Designing a nanobody against the flagellar protein FlgN

The helical surface of FlgN from Acetoanaerobium poses a problem of mixed chemistry. Leucine, isoleucine, valine and phenylalanine lie among charged and amide side chains, so a binder has to cover greasy patches while compensating polar groups for the water it displaces.

The target sequence is: MDIYGEILETLRGQLQANIFLLELSKEKSDVLKENDTSRLMHISSEEEKLVRHIINLEKKRADLIVRLRGKDNNVTDIIEHISQTSPEIASTIKQVAENLKDVLRQLQLQNELNDKVMEIALEQIEFSKNVLMNTSQPSTYGKVKGNYAGEKQVPGTKFFEDKF

The starting nanobody is: QVQLVQSGGGLVQAGGSLRLSCAASVRLSSILIMGWYRQAPGKQRELVADINSLGITVYADSGKGRFTISRDNAKNTVYLQMNRLKPEDTAVYYCHADWWDGGPKEAWGQGTQVTVSS

This is the structural model for those sequences.
């Protein structure tokens, strides 16, 4: 396989790995809502393996680009370079790169959703703990925003109210 | 474990059409990317078209506007419709599938000959 074919297959491998990471990330949202700890640990284990695999593929792509250009280049510049001599395979590489960008965008959105779901779940756990610990003092605990030392996120109670 | 059984192919005159089928032994929802490669004599195996679990397709430029890939989840089958065939489309066509199971996994179909006569 020539170097252009190796670049294409490496990008396809990145696309495959990120598609599965997106599927796990979507399942993670459901698992968080169901409080299935065993399933969450399994998803986290597979996510770790996928991230290591993605890192290895990114290293392989960088090495191939250096072999081709004598220096590192971004994917867009490599596509333009390849298109000057081999426009057919450059077109295929461009399609895969565009698909990868779309998957990464979806993954970013899904990760943001999962963070919000996790925030709500942690607030529900903390609320339950406070009710058990503060059964004699419900009226003195009035300011939710100041209750989380070191918390930088927008308070989940506002988000939770917006959902109901 | 994943087996891919191909059907279709054969001899056709230039300008004709063929439809390739690839049936998977597992549900298509378990497969991340599925599609076709081809190999002509003396050439390396090359991507023709694939479709991922999100329904997004990739087409090699050689089949641009002539080939269409599609999925039938009920039949666990992926199809490649090849129209306006040219003699340069003559090759062995291999179905290919990728999935993840503790690591990257793949399977290949047995191959089917497509011959386009001038």
């Amino acid at each position: 396989m020539d170097i252009y074919g190796e670049i294409l297959e490496t990008l396809r491998g990145q696309l495959q790995a990120n598609i599965f990471l997106l599927e796990l990330s979507k399942e993670k949202s459901d698992v968080l809502k169901e409080n299935d700890t065993s399933r969450l640990m399994h998803i986290s284990s597979e996510e770790e393996k996928l991230v290591r695999h993605i890192i290895n593929l990114e290293k392989k792509r960088a090495d191939l680009i250096v072999r081709l250009r004598g220096k590192d280049n971004n994917v867009t510049d490599i596509i333009e370079h390849i298109s000057q001599t081999s426009p057919e395979i450059a077109s295929t590489i461009k399609q895969v790169a565009e698909n990868l960008k779309d998957v990464l965008r979806q993954l970013q959105l899904q990760n943001e959703l999962n963070d919000k779901v996790m925030e709500i779940a942690l607030e529900q756990i903390e609320f339950s703990k406070n009710v058990l610990m503060n059964t004699s003092q419900p009226s003195t605990y009035g300011k939710v925003k100041g209750n989380y030392a070191g918390e930088k996120q927008v308070p989940g109670t506002k988000f939770f109210e917006d959902k109901f | 474990q994943v087996q891919l059984v191909q059907s279709g192919g054969g001899l056709v005159q230039a300008g004709g059409s063929l439809r390739l089928s690839c049936a998977a032994s597992v549900r298509l929802s378990s497969i991340l990317i599925m599609g076709w490669y081809r190999q002509a004599p003396g050439k390396q195996r090359e991507l023709v078209a694939d479709i991922n679990s999100l329904g997004i397709t990739v087409y090699a430029d050689s089949g641009k506007g002539r080939f269409t890939i599609s999925r039938d989840n009920a039949k666990n089958t992926v199809y490649l419709q090849m129209n306006r065939l040219k003699p340069e489309d003559t090759a062995v066509y291999y179905c290919h599938a990728d999935w993840w199971d503790g690591g990257p996994k793949e399977a290949w179909g047995q191959g089917t000959q497509v011959t386009v006569s001038s």

All structures and outcomes here are model predictions, and none comes from an experiment. Residues are numbered sequentially along each chain, not by an antibody scheme. Each mutant is made from the best design so far, the incumbent, and compared with it.

What happens when the binder's CDR2 loop receives Val58→Ala and Tyr59→Ile? Predicted binding is greatly reduced. In the starting design, Val58 rests against the target's Gln95 and Val96, and Tyr59 makes a backbone hydrogen bond to Gln95. The mutant cannot be placed reliably on FlgN. Lost packing is a plausible cause, but neither replacement is isolated.

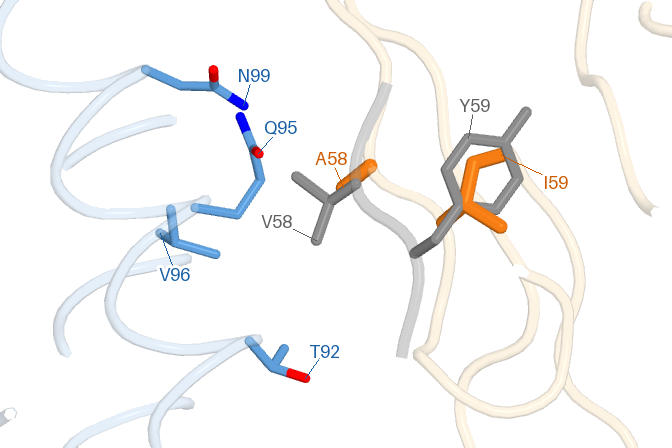
Val58→Ala and Tyr59→Ile are shown with old side chains gray, new ones orange, and target residues Thr92, Gln95, Val96 and Asn99 blue. Throughout, dashed lines are the polar contacts of just the one model drawn; the description keeps to bonds found in a majority of the models.

How does Trp99→Ser in the binder's CDR3 fare? It ranks lower. Neither side chain keeps a steady hold on the target, so the contacts do not explain the result. The large ring may help shape its own loop.

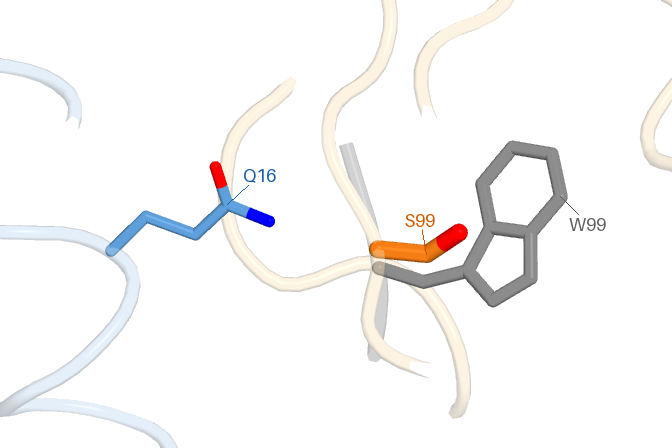
Trp99→Ser is shown with the target's Gln16.

What about Trp99→Asn at the same position? This mutant also underperforms in silico. Asn99 gains a backbone hydrogen bond to the target's Gln16, which tryptophan lacks. That both small polar replacements fall short suggests an indirect, structural role for the ring.

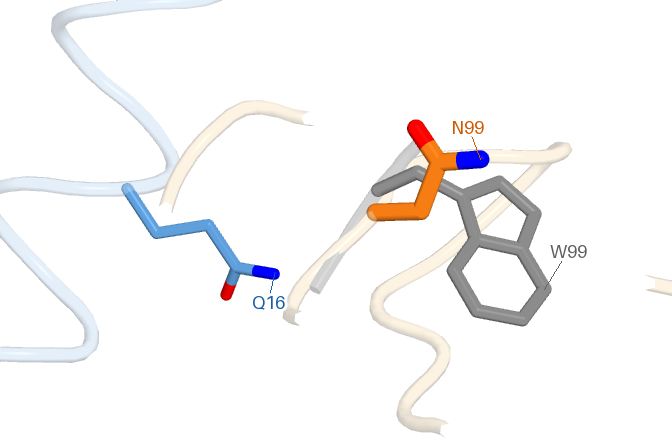
Trp99→Asn appears alongside the target's Gln16.

Further along CDR3, what does Pro104→His do? The modelled interface deteriorates sharply. Proline lies against the target's His53, whereas histidine hydrogen-bonds to Gln16. Elsewhere, binder Leu47 meets target Arg12 and binder Thr57 gains a backbone hydrogen bond to target Asn99, while binder Ile33 leaves target Leu15. Such scattered changes suggest that the nanobody shifts without proline's packing and rigidity.

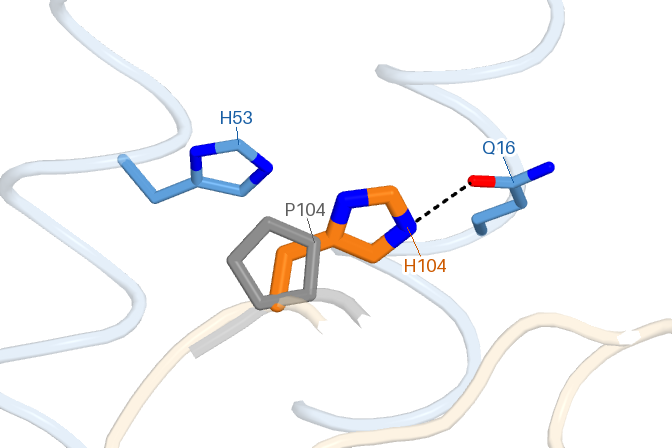
Pro104→His is drawn with Gln16 and His53 of the target.

How do Ser53→Ala in CDR2 and Asp98→Glu in CDR3 perform together? Computed binding goes down steeply. Alanine lacks the hydroxyl that bonds to the target's Glu23. Where Asp98 leans on target Gln16, the longer glutamate hydrogen-bonds to it and forms a salt bridge with Arg12. However, binder Tyr37 loses its hydrogen bond to target Glu9, and binder Ile33 its contact with Leu15. The new charge pair apparently cannot cover these losses.

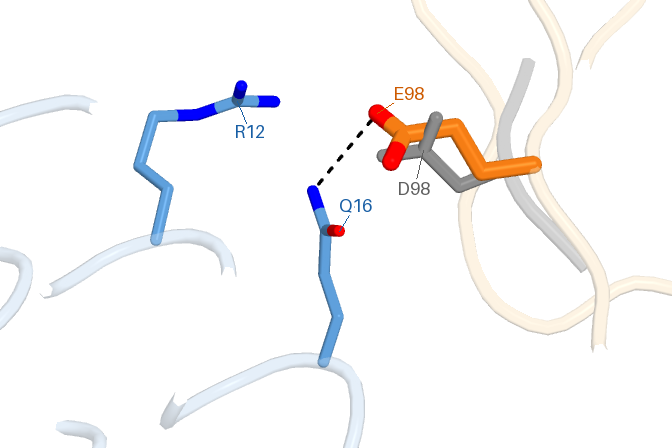
Asp98→Glu is shown with the target's Arg12 and Gln16.

What follows from Val58→Asn and Tyr59→Trp in CDR2? The mutant ranks far lower. No dependable bound arrangement emerges to compare with valine's packing on target Gln95 and Val96 or tyrosine's backbone bond to Gln95. A polar amide may suit that patch poorly, though the bulkier tryptophan could also contribute.

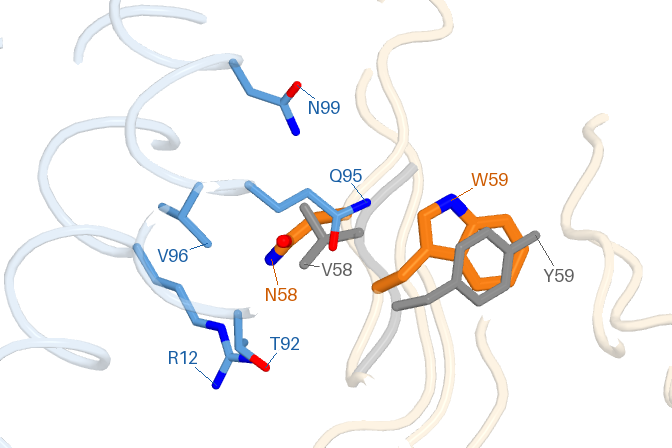
Val58→Asn and Tyr59→Trp appear with target residues Arg12, Thr92, Gln95, Val96 and Asn99.

Where does Val58→Thr paired with Asp98→Glu rank? It falls far below the incumbent. Threonine, similar to valine in shape but more polar, keeps contact with target Gln95 and trades Val96 for a hydrogen bond to Asn99. Glu98 again engages target Arg12 and Gln16, and binder Ile33 again loses Leu15. Either replacement could be responsible, since added polar bonds need not repay the cost of shedding water.

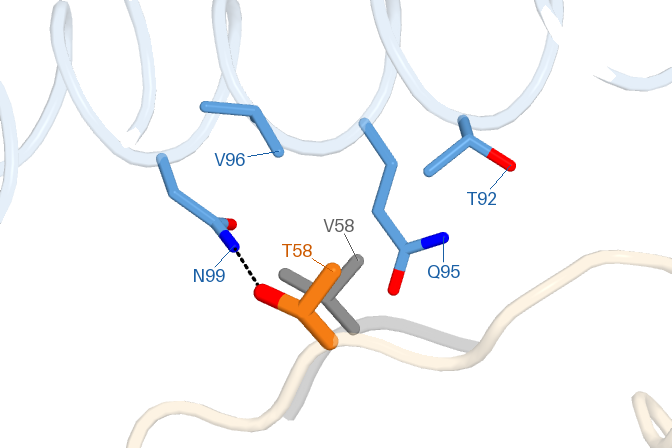
Val58→Thr is drawn among the target's Thr92, Gln95, Val96 and Asn99.

What is the effect of Asn52→Tyr in CDR2 with Asp98→Phe in CDR3? Predicted binding is essentially unchanged, and the starting design stays. Asn52 touches target Ile19, and tyrosine extends this to Leu15 and Gln16. Phe98 keeps aspartate's contact with Gln16 and adds the target's Phe20. Binder Leu47 gains target Arg12, but binder Ile33 loses Leu15, so the rings may partly redistribute existing packing.

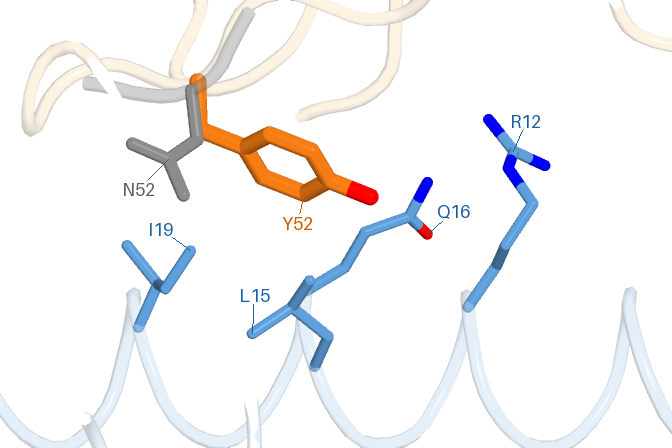
Asn52→Tyr is shown with the target's Arg12, Leu15, Gln16 and Ile19.

How does the binder respond to Leu32→Asn in CDR1 and Gly102→Ala in CDR3? It underperforms badly in silico. Leu32 normally covers target Gln16 and Phe20, while Gly102 only grazes Glu46 and Lys49. The mutant's placement is too uncertain to assign contacts. An amide is probably a poorer partner for the phenyl ring, and alanine may also restrict a turn that glycine allows.

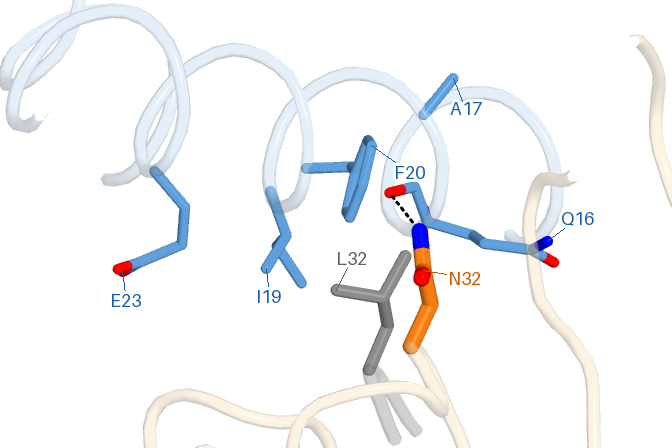
Leu32→Asn appears with target residues including Gln16, Ile19 and Phe20.

What does Ile33→Ser in CDR1 do? The modelled interface improves, and this mutant becomes the incumbent. Isoleucine sits against the target's Leu15, Gln16 and Ile19. Serine retains Gln16 and hydrogen-bonds to Arg12, while binder Leu54 now settles on Ile19. A small hydroxyl side chain seems to suit this polar spot, with a neighbouring loop taking over some of the nonpolar packing.

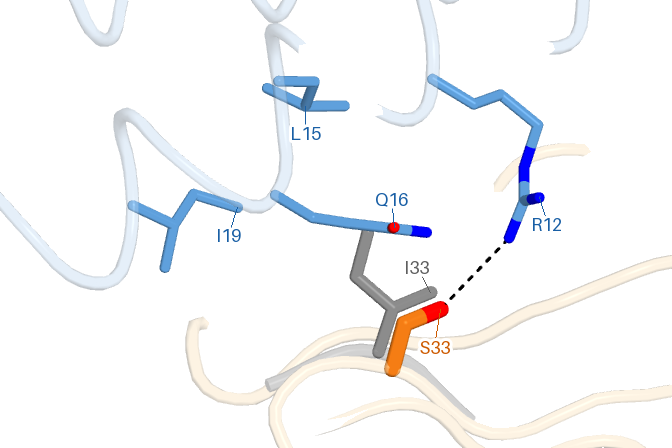
Ile33→Ser is drawn with Arg12, Leu15, Gln16 and Ile19 of the target.

With Ser33 carried forward, how do Ser53→Arg and Val58→Ile in CDR2 fare? Computed binding goes up, and both join the incumbent. At position 53, a hydrogen bond to target Glu23 becomes a salt bridge, matching a positive side chain to an acid. Ile58 stays nonpolar and branched, keeping target Val96 but giving up Gln95. The charge pair is an appealing explanation, although the two contributions cannot be separated.

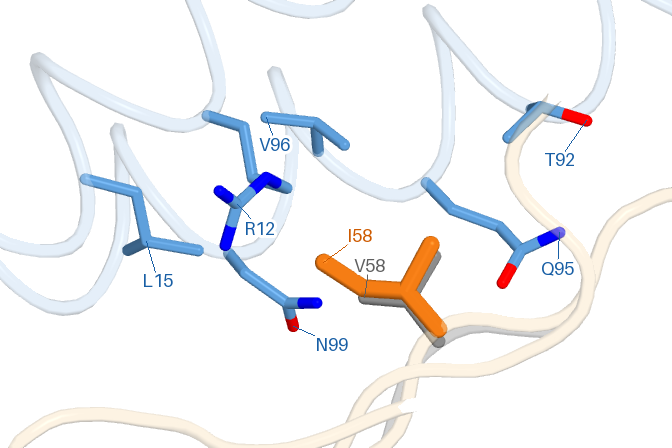
Val58→Ile is shown with target residues including Gln95, Val96 and Asn99.

What comes of Leu54→Lys in the same loop? The ranking hardly moves, and leucine is retained. Leucine packs against target Ile19, whereas lysine merely brushes Ile19 and Glu23, forming no salt bridge. Binder Asn52 also loses Ile19, and binder Ile56 loses target Asn99. These contacts may be individually modest, or offset by lysine's attraction to the nearby acid.

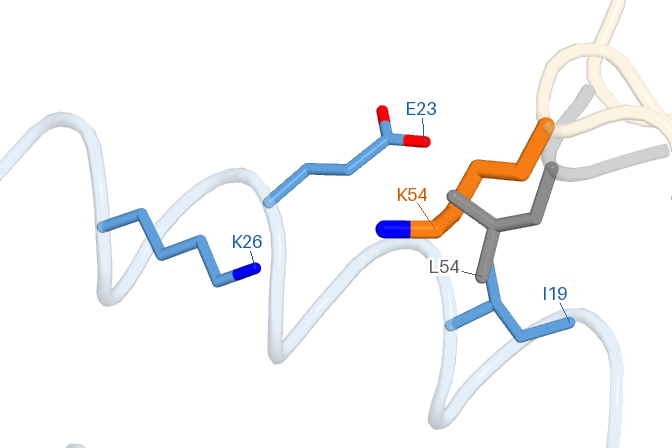
Leu54→Lys appears with the target's Ile19, Glu23 and Lys26.

How does a mutant with Ile58→Glu and Tyr59→Phe compare? Predicted binding is severely reduced. The incumbent's packing on target Val96 and backbone bond to Gln95 give way to a complex with no trustworthy geometry. Phenylalanine removes only a hydroxyl, so placing a charge against Val96 is the likelier cause, though it is not tested alone.

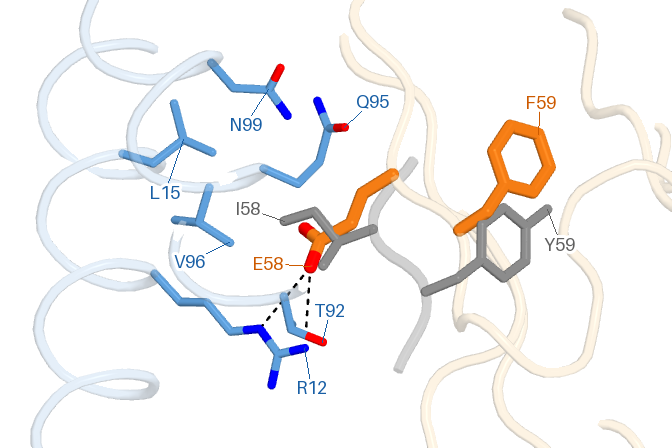
Ile58→Glu and Tyr59→Phe are drawn with target residues including Arg12, Gln95 and Val96.

What about Ile56→Thr with Tyr59→Ile, both in CDR2? Computed binding stays about level, and neither is adopted. Threonine only skims target Asn99, against which Ile56 packs. Ile59 preserves the bond to target Gln95, as a backbone interaction can with a different side chain. Binder Asp61 also comes close to the like-charged target Glu88. This tolerance hints that position 58 drives the earlier losses from paired replacements at 58 and 59.

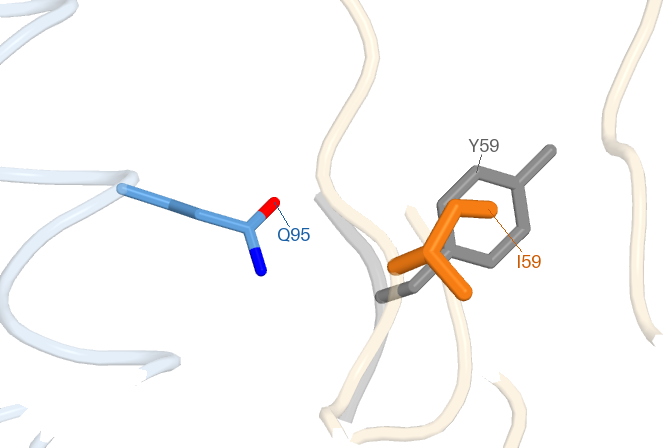
Tyr59→Ile is shown with the target's Gln95.

What results from Ile56→Pro and Ile58→Met? The modelled interface deteriorates greatly. Proline keeps little of isoleucine's contact with target Asn99, while methionine reaches beyond Val96 to Arg12 and Gln95. The contacts alone do not explain so large a drop. Proline may distort the loop, or the long, flexible methionine may fit less well than a compact branched residue.

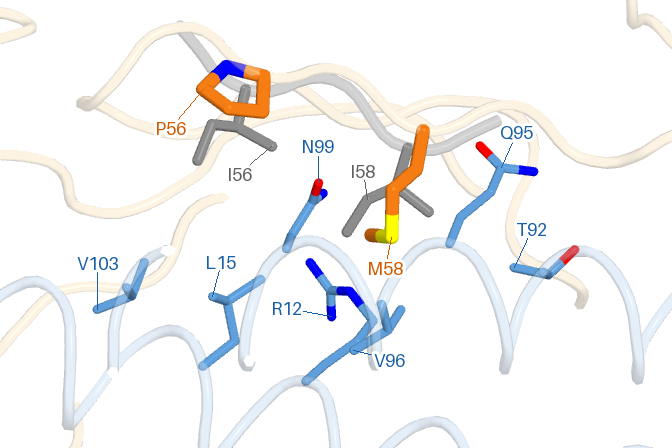
Ile56→Pro and Ile58→Met appear with target residues including Arg12, Gln95, Val96 and Asn99.

The best design overall carries Ile33→Ser, Ser53→Arg and Val58→Ile. It ranks far higher than the starting nanobody, and its interface is predicted with confidence.

Its sequence is: QVQLVQSGGGLVQAGGSLRLSCAASVRLSSILSMGWYRQAPGKQRELVADINRLGITIYADSGKGRFTISRDNAKNTVYLQMNRLKPEDTAVYYCHADWWDGGPKEAWGQGTQVTVSS

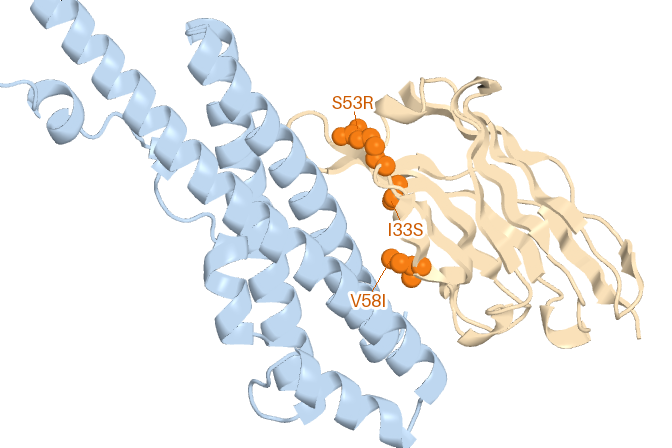
The whole final complex shows the target in pale blue and the binder in pale orange, with side chains that differ from the start as orange spheres.

Against FlgN, the predictions favor polar partners around the target's Arg12: hydrogen bonds from binder Ser33 and framework Tyr37, and salt bridges from Asp50 and Asp98. They also favor arginine at binder position 53, facing Glu23, together with a branched nonpolar residue at 58, facing Val96. Binder Leu32 and Trp100 cover target Phe20, and Trp100 and Pro104 lie against His53, although Trp100, like Tyr37 and Asp50, is never varied. Tryptophan is preferred at 99 despite lacking steady contact, while positions 54 and 59 allow some latitude.

The predictions disfavor small polar residues at 99 and histidine in place of Pro104. On the weaker evidence of paired replacements, they also discourage asparagine at 32, glutamate at 98, proline at 56, and tiny, polar, charged or long flexible side chains at 58. Extra contacts alone do not raise predicted binding, which appears to depend on matching the local chemistry while preserving the shape of the loops.